Side-chain replacements in an antibody Fv against a SPOR domain-containing protein

The target is a SPOR domain-containing protein from Deinococcus: MAKFIKLEDGSYVNAAAIHRIHLEKHTDPKFWKLNAQLSKPEGGAEWAYLAGEFGSLKEAEEAVRKLGK

The starting Fv, numbered sequentially along each chain: VH: DVQLQESGPGLVKPSQSLSLTCTVTGYSGLTSYYWNWIRQFPGNELEWMGYISYSGSTIYNPSLKSRISITRDTSKNQFFLQLNPVTTEDTATYYCARENLLRGYADYWGQGTLVTVSA VL: DIKMTQSPSLMSASPGEKVTMTCSASSSVQFVYWYQQKPRSSPKPWIYLTSNLASGVPARFSGSGSGTSYSLTISSMEAEDAATYYCQQDYYNIWTFGAGTKLEIK

Backbone model:
């Protein structure tokens, strides 16, 4: 079964299109976001935030592990 | 496990403000999820009202226009609904709900609180 | 706004019968979610991402569909399945629910 991941804008992307994920730390308040590099059919790369805000680095890392499943 | 509980006045007069609190208890608190308000009218129709994220970002149902405000207090694991002004058409059972992580559905719901708007 | 239309609004089934109810979207959505609600209770997540059963949901339930047309199926009706079922879409972070299908046991 293909996995689909929700983007911050409310659309979905196939997990297979995600090349890499950056864990971005934000402050005031402190939280992390997942910024995904998406493979494009015409070449190049597009970055998009996944849905979610994570209160700790551990929670953000757990979310990334769930994407690999 | 996570539990959500709505609280607030059960009776509100037309043209006044409806204010509700959702208190979140259990393992996760507010730190990583999106937190939603959903209401159910006397005819059983469900209406999503909006959500708030941990950082305070909100999205509201366009049908509620500028009448709605959702806020939170992360130190108390609470988030809040204000609807102002109300009419009798706002009579409903109000639920707070946790949105599933990375998916767009409510995985935990409060028990609901009935709010009657009546003169 | 994407409207979700559920059909039928009310249906009955005898124990052991196959039950199918539908949910139609006014424009294409990517995934649909289903909730079960019994009287005096809040809705419970039942099916997510169109076809995945929530925790504790019996295997006799299934979901399918794509685009604008989705369905929930019970392969063999049991008395405990009598409830109201709501579908929901979440495309572009705006949620809308169907009006529900009330399922009764005969």

All structures and binding outcomes here are computed, and none has been measured.

Q: Heavy Thr31 lies against target Gly55 and hydrogen-bonds to Glu59, while in CDR-H3 Leu101 touches target Phe54 and Leu102 touches Leu67. After heavy Thr31Ile, Leu101Met and Leu102Ile, does the binder bind more or less avidly?

A: Far less avidly, the prediction says, and the starting design remains the current lead. No reliable bound arrangement emerges. Isoleucine cannot make threonine's hydrogen bond, but the blame could lie with any of the replacements.

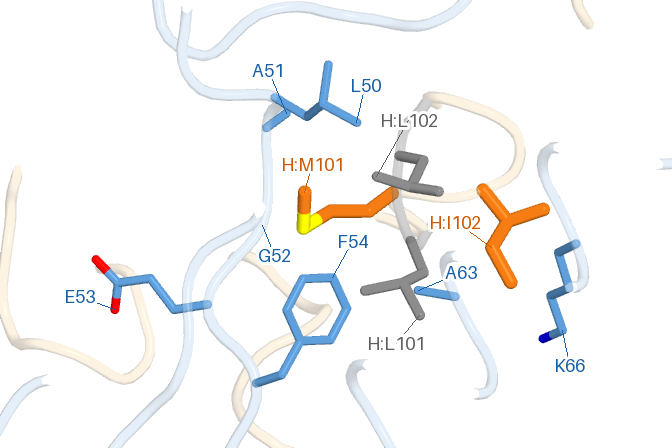
Heavy Leu101Met and Leu102Ile, overlaid on the earlier pose near target Ala51, Phe54 and Ala63, with old side chains gray, new ones orange and target residues blue. Only one of the repeated predictions is pictured each time, with dashes for its possible hydrogen bonds; the text goes by what most predictions agree on, which may be fewer bonds.

Q: Heavy Thr31 and Leu101 have those same contacts, and heavy Ser53 in CDR-H2 hydrogen-bonds to target Glu53. How is binding affected by heavy Thr31Ser, Ser53Thr and Leu101Thr?

A: Positively, in the model, and this becomes the current lead. Heavy Thr53 keeps the hydrogen bond and also packs against target Glu53, while heavy Ser31 and Thr101 only graze the target. Threonine's extra methyl may improve the fit at 53, though this step cannot apportion the credit.

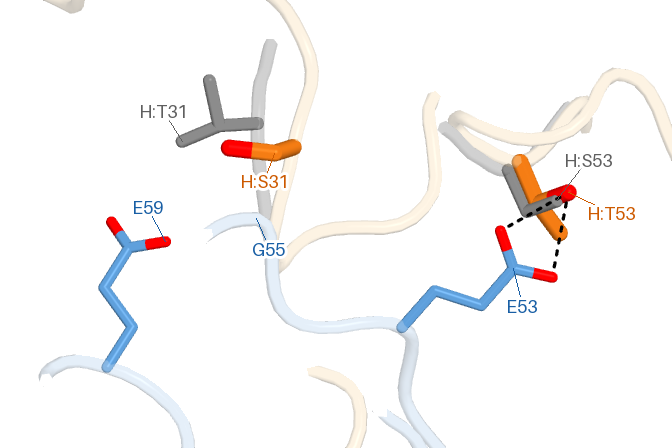
Heavy Thr31Ser and Ser53Thr with target Glu53, Gly55 and Glu59.

Q: Heavy Ser55 in CDR-H2 rests on target Phe31 and hydrogen-bonds to Glu53 through both backbone and side chain. Consider heavy Ser55Tyr. Does it raise, lower or preserve binding?

A: It lowers predicted binding, so we keep serine. The ring spreads over target Pro29, Phe31 and residues 53 to 55, gaining a hydrogen bond to the Gly55 backbone. But the bonds to Glu53 disappear, as do those from heavy Ser32 to target Gly55 and Glu59. The bulk probably disturbs a close polar fit.

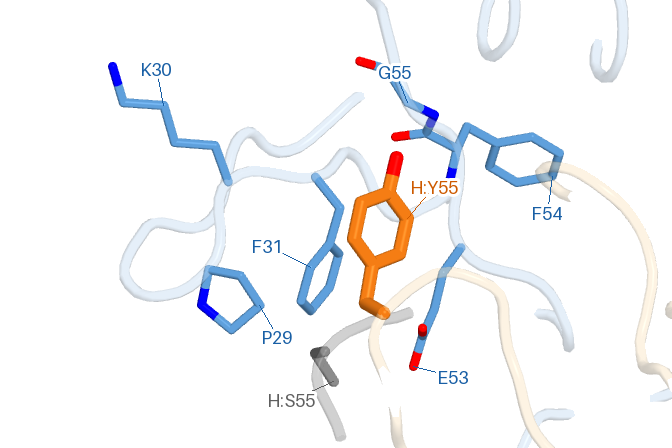
Heavy Ser55Tyr with target Pro29, Phe31, Glu53 and Gly55.

Q: Heavy Tyr33 in CDR-H1 only brushes target Glu53. What does heavy Tyr33Asn do to the strength of the complex?

A: Nothing notable is predicted, and tyrosine stays. Asparagine is just as marginal, and nearby contacts shift a little, so the ring seems to contribute little at the interface.

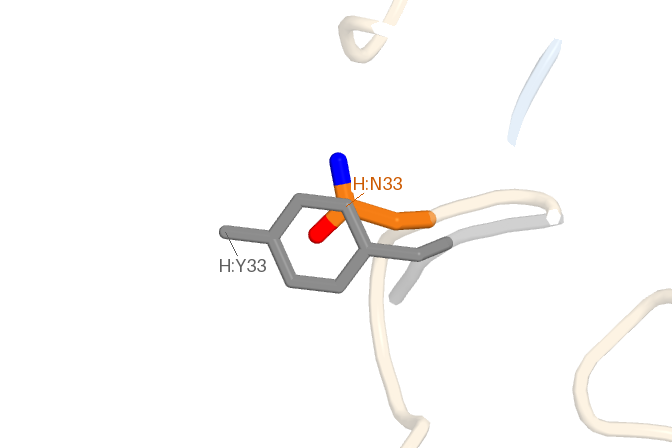
Heavy Tyr33Asn, with no target residue near enough to draw.

Q: Heavy Tyr27, also in CDR-H1, just reaches target Glu59. Should we worry that heavy Tyr27Leu might wreck binding?

A: No, it is expected to leave binding alone, and the current lead stands. Leucine makes no lasting contact, but there was apparently little to lose.

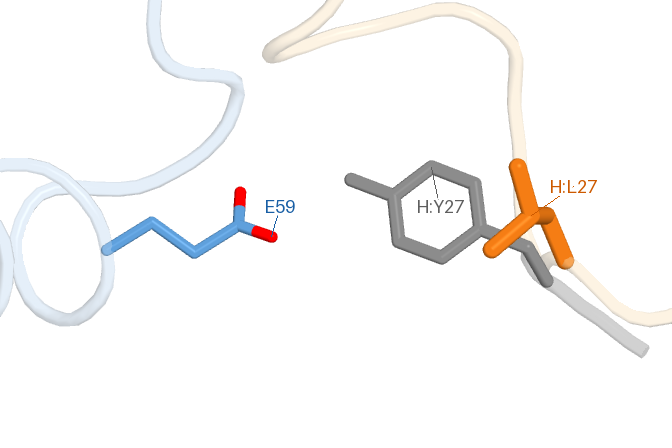
Heavy Tyr27Leu near target Glu59.

Q: Light Tyr92 in CDR-L3 lies on target Asp9 and Ser11 and forms a backbone-to-backbone hydrogen bond with Gly10. What is the verdict on light Tyr92Asn?

A: Neutral: computed binding is about the same, and we retain tyrosine. The packing goes, the backbone bond survives, and light Gln30 gains a bond to the target Tyr12 backbone. The main chain may matter more here than the ring.

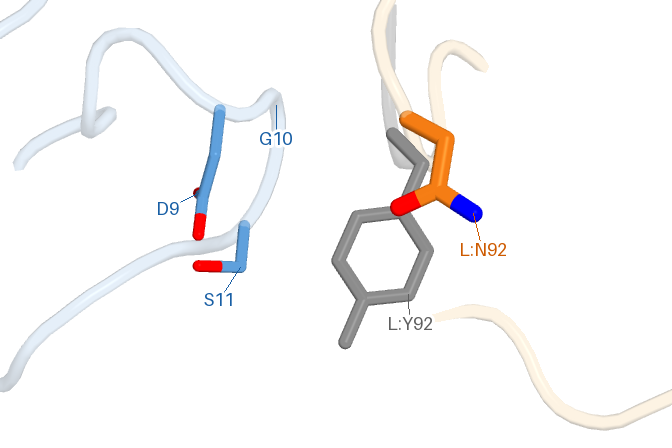
Light Tyr92Asn with target Asp9, Gly10 and Ser11.

Q: Heavy Ser32 in CDR-H1 touches target Phe54, hydrogen-bonds to Glu59 and the Gly55 backbone, and pairs backbones with Glu53. After heavy Ser32Gly, is binding more or less avid?

A: More avid, by prediction, and the replacement joins the current lead. Glycine keeps only the backbone pairing. Heavy Ser31 takes over the bond to target Gly55, heavy Tyr34 packs on target Ala51, and heavy Tyr54 trades its backbone bond to target Glu53 for packing against it, losing touch with Pro29. Removing the side chain may let the binder settle more snugly against this target loop.

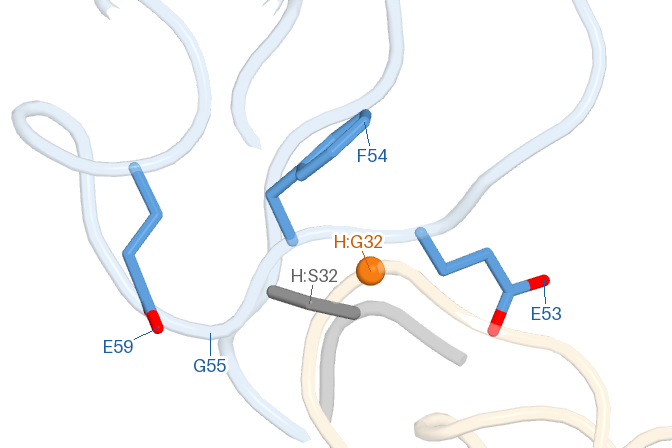
Heavy Ser32Gly with target Glu53, Phe54, Gly55 and Glu59.

Q: Heavy Leu102 now contacts target Ala51 and Leu67 and pairs backbones with Lys6. How is binding affected by heavy Leu102Phe?

A: Positively, as modelled, and we carry it forward. Phenylalanine keeps those contacts and reaches target Ile5, Leu34, Leu50 and Ala63, although heavy Thr101 eases off Ala51. These nonpolar residues from strands, loop and helix appear to form a pocket that the larger ring fills better.

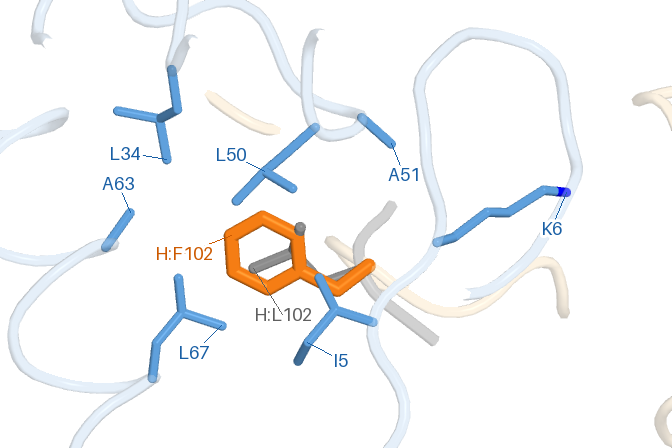
Heavy Leu102Phe among target Ile5, Leu34, Leu50, Ala51, Ala63 and Leu67.

Q: Heavy Tyr54 lies on target Phe31, Glu53 and Gly55. Light Asp90 forms a salt bridge with target Lys6 and both touches and hydrogen-bonds to Tyr12, while light Tyr92 pairs backbones with target Gly10. Do heavy Tyr54Gln, light Asp90Leu and light Tyr92Arg together raise, lower or preserve binding?

A: They lower predicted binding sharply and are dropped. The binder cannot be placed with confidence. Leucine cannot balance the lysine's charge, and glutamine offers no aromatic face, but neither loss is tested alone.

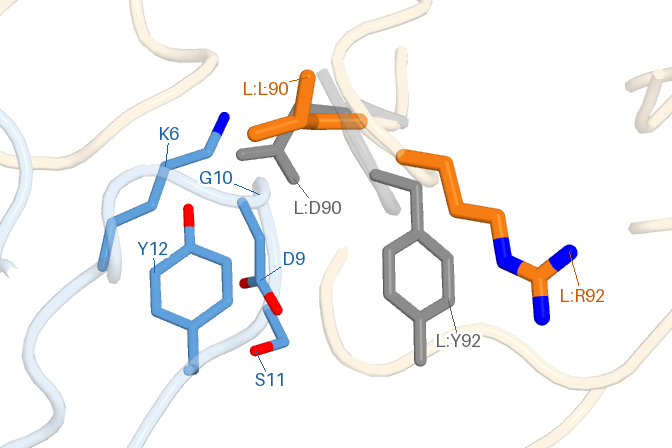
Light Asp90Leu and Tyr92Arg, overlaid on the earlier pose by target Lys6, Gly10 and Tyr12.

Q: Heavy Phe102 occupies the nonpolar pocket, the heavy Gly104 backbone hydrogen-bonds to target Tyr12, and light Asp90 engages target Lys6 and Tyr12. What do heavy Phe102Asp, heavy Gly104Trp and light Asp90Leu do to the strength of the complex?

A: They weaken it greatly in the calculation, so the current lead holds. No dependable pose is found. Burying a charge, adding a large ring and removing a salt bridge could each be costly.

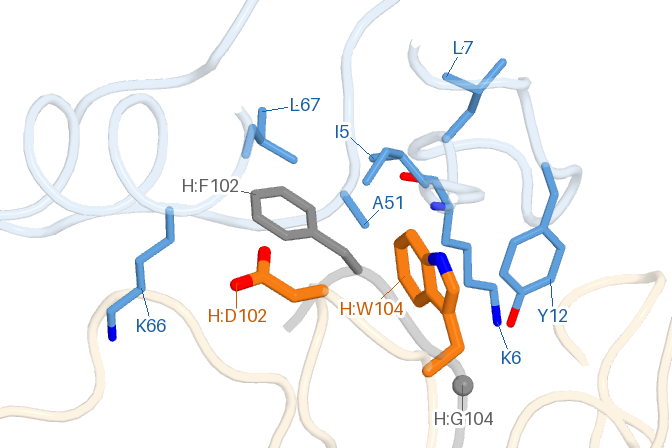
Heavy Phe102Asp and Gly104Trp, overlaid on the earlier pose near target Ile5, Lys6, Tyr12 and Leu67.

Q: Light Phe31 in CDR-L1 packs against target Phe4 and Tyr12. Should we worry that light Phe31Ile might wreck binding?

A: No, predicted binding hardly moves, and phenylalanine stays. Isoleucine covers the same rings, though light Leu49 loses contact with target Tyr12. A sizeable hydrophobic group seems sufficient, aromatic or not.

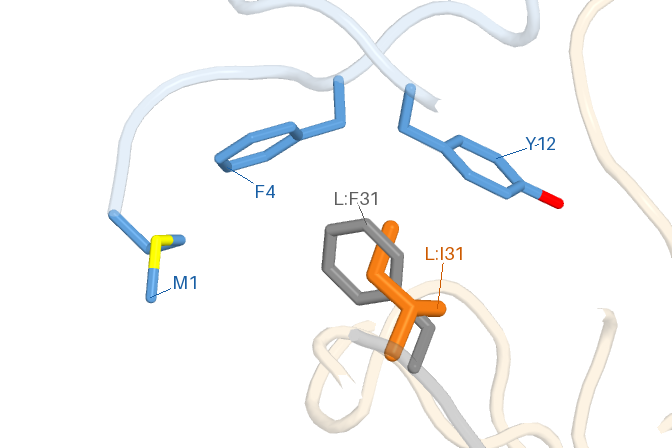
Light Phe31Ile with target Met1, Phe4 and Tyr12.

Q: Heavy Ser55 still touches target Phe31 and hydrogen-bonds to Glu53. What is the verdict on heavy Ser55Thr?

A: Unfavourable, with weaker predicted binding, so serine remains. Threonine keeps the bonds and adds packing on target Pro29 and Glu53, so the contacts do not explain the loss. Together with the tyrosine result, it suggests little tolerance for extra bulk.

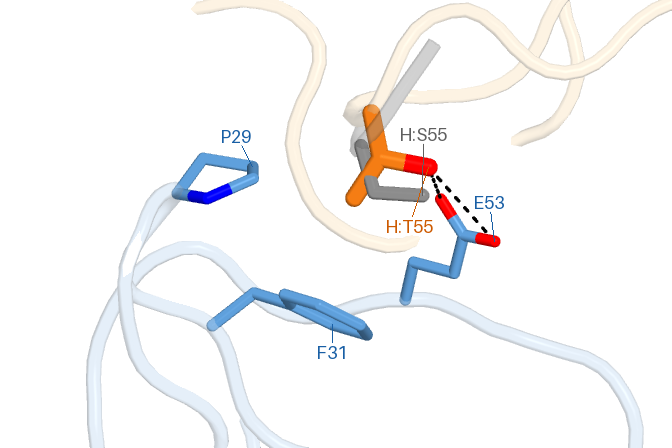
Heavy Ser55Thr with target Pro29, Phe31 and Glu53.

Q: Heavy Ser55 holds target Glu53 and Phe31, light Phe31 covers target Phe4 and Tyr12, and light Leu49 in CDR-L2 also touches that tyrosine. After heavy Ser55Gly, light Phe31Asp and light Leu49Glu, is binding more or less avid?

A: Much less avid, the model indicates, and none is kept. Glycine retains only the backbone bond to target Glu53, and neither acidic residue makes steady contact. Carboxylates are probably poor partners for this aromatic patch, though the missing serine may also contribute.

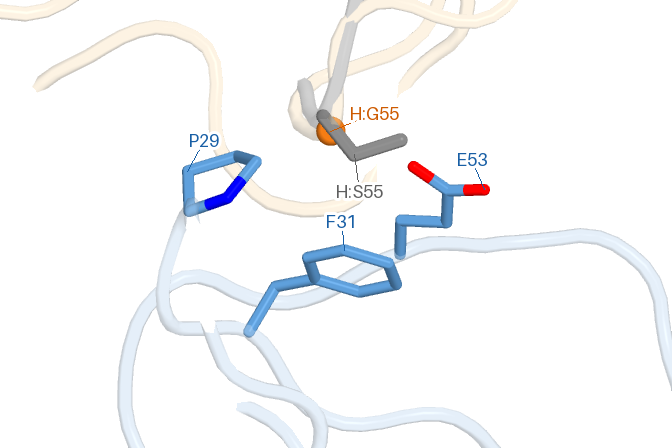
Heavy Ser55Gly with target Pro29, Phe31 and Glu53.

Q: Heavy Gly104 in CDR-H3 reaches target Tyr12 through a backbone hydrogen bond. How is binding affected by heavy Gly104Tyr alone?

A: Very negatively, by prediction, and glycine stays. Tyrosine packs on target Ile5, Lys6 and Tyr12 and bonds to the Lys6 backbone, but the original bond is gone. Heavy Phe102 also loses its backbone pairing and its contact with target Ile5 and Leu34. The new ring seems to pry it partly from its pocket.

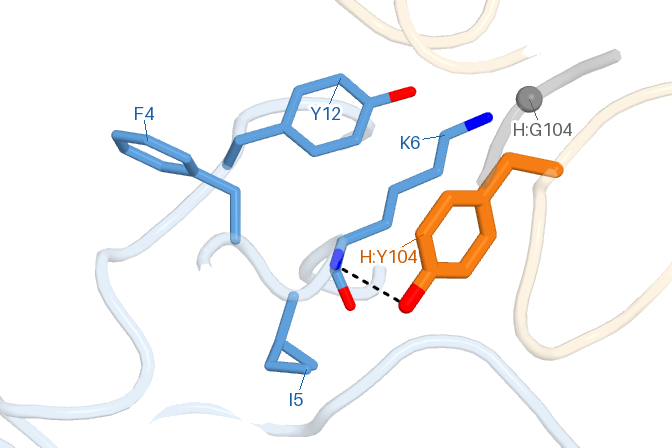
Heavy Gly104Tyr with target Phe4, Ile5, Lys6 and Tyr12.

Q: With heavy Gly104 again bonded to target Tyr12, consider heavy Gly104Asn. Does it raise, lower or preserve binding?

A: It lowers computed binding steeply and is set aside. Asparagine touches and hydrogen-bonds to target Lys6, but the Tyr12 bond vanishes. Light Asp90 stops packing on that tyrosine, and light Tyr92 loses its bond to target Gly10. This position may lack room for a side chain, or need a backbone shape that favours glycine.

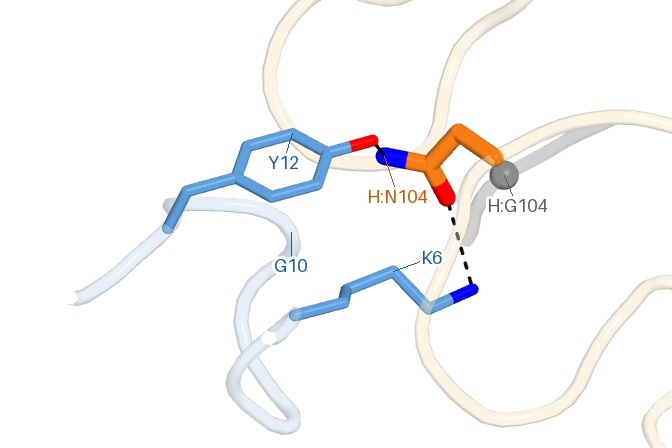
Heavy Gly104Asn with target Lys6, Gly10 and Tyr12.

Q: Heavy Ser28 skims target Glu59, heavy Thr101 skims target Ala51 and Phe54, and heavy Arg103 hydrogen-bonds to the target Phe4 backbone. What do heavy Ser28Gly, Thr101Ser and Arg103Leu do to the strength of the complex?

A: Nothing notable in the prediction, so the current lead is unchanged. Glycine stays peripheral, serine packs on target Ala51 and bonds to its backbone, and leucine gives up arginine's bond. The gain and loss may cancel, or both may be minor.

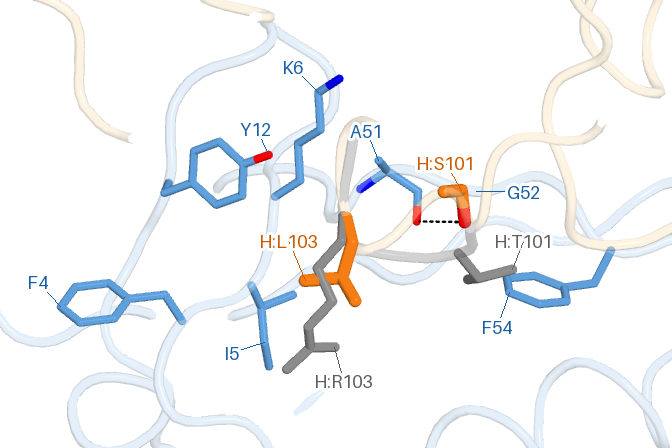
Heavy Thr101Ser and Arg103Leu near target Phe4, Lys6, Tyr12 and Ala51.

The best design overall carries heavy Thr31Ser, Ser32Gly, Ser53Thr, Leu101Thr and Leu102Phe, and is predicted to bind far better than the start: VH: DVQLQESGPGLVKPSQSLSLTCTVTGYSGLSGYYWNWIRQFPGNELEWMGYITYSGSTIYNPSLKSRISITRDTSKNQFFLQLNPVTTEDTATYYCARENTFRGYADYWGQGTLVTVSA VL: DIKMTQSPSLMSASPGEKVTMTCSASSSVQFVYWYQQKPRSSPKPWIYLTSNLASGVPARFSGSGSGTSYSLTISSMEAEDAATYYCQQDYYNIWTFGAGTKLEIK

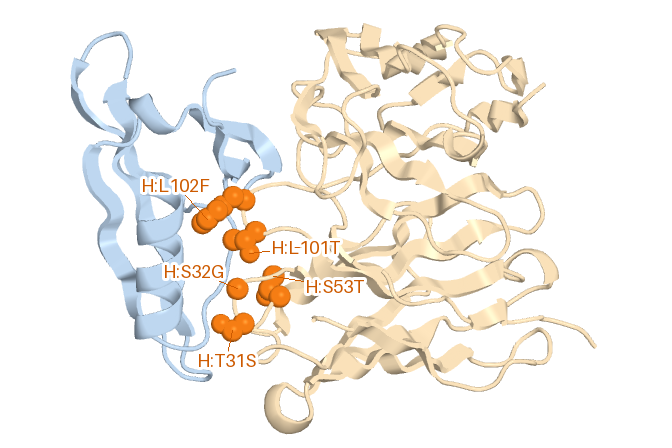
The final complex, with the target pale blue, the binder pale orange and the side chains changed from the start as orange spheres.

What does this target want? The predictions favour phenylalanine at heavy 102, filling the pocket around target Ile5, Leu34 and Leu67, and glycine at heavy 104, bonded to target Tyr12. Along the target loop around Glu53, they favour glycine at heavy 32 and serine at heavy 55. The best design also has hydroxyl side chains at heavy 31 and 53 for hydrogen bonding, and tyrosines at heavy 34 and 54 for packing.

Across the interface, the modelled complex sets heavy Glu99 and light Asp90 against the positive charge of target Lys6, and hydrophobic residues at light 31 and 49 against target Tyr12, although only light 31 is varied alone. Heavy 27, heavy 33 and light 92 look tolerant. The predictions argue against a side chain at heavy 104 or extra bulk at heavy 55 and, less certainly, against charges in the nonpolar patches or loss of the light Asp90 salt bridge.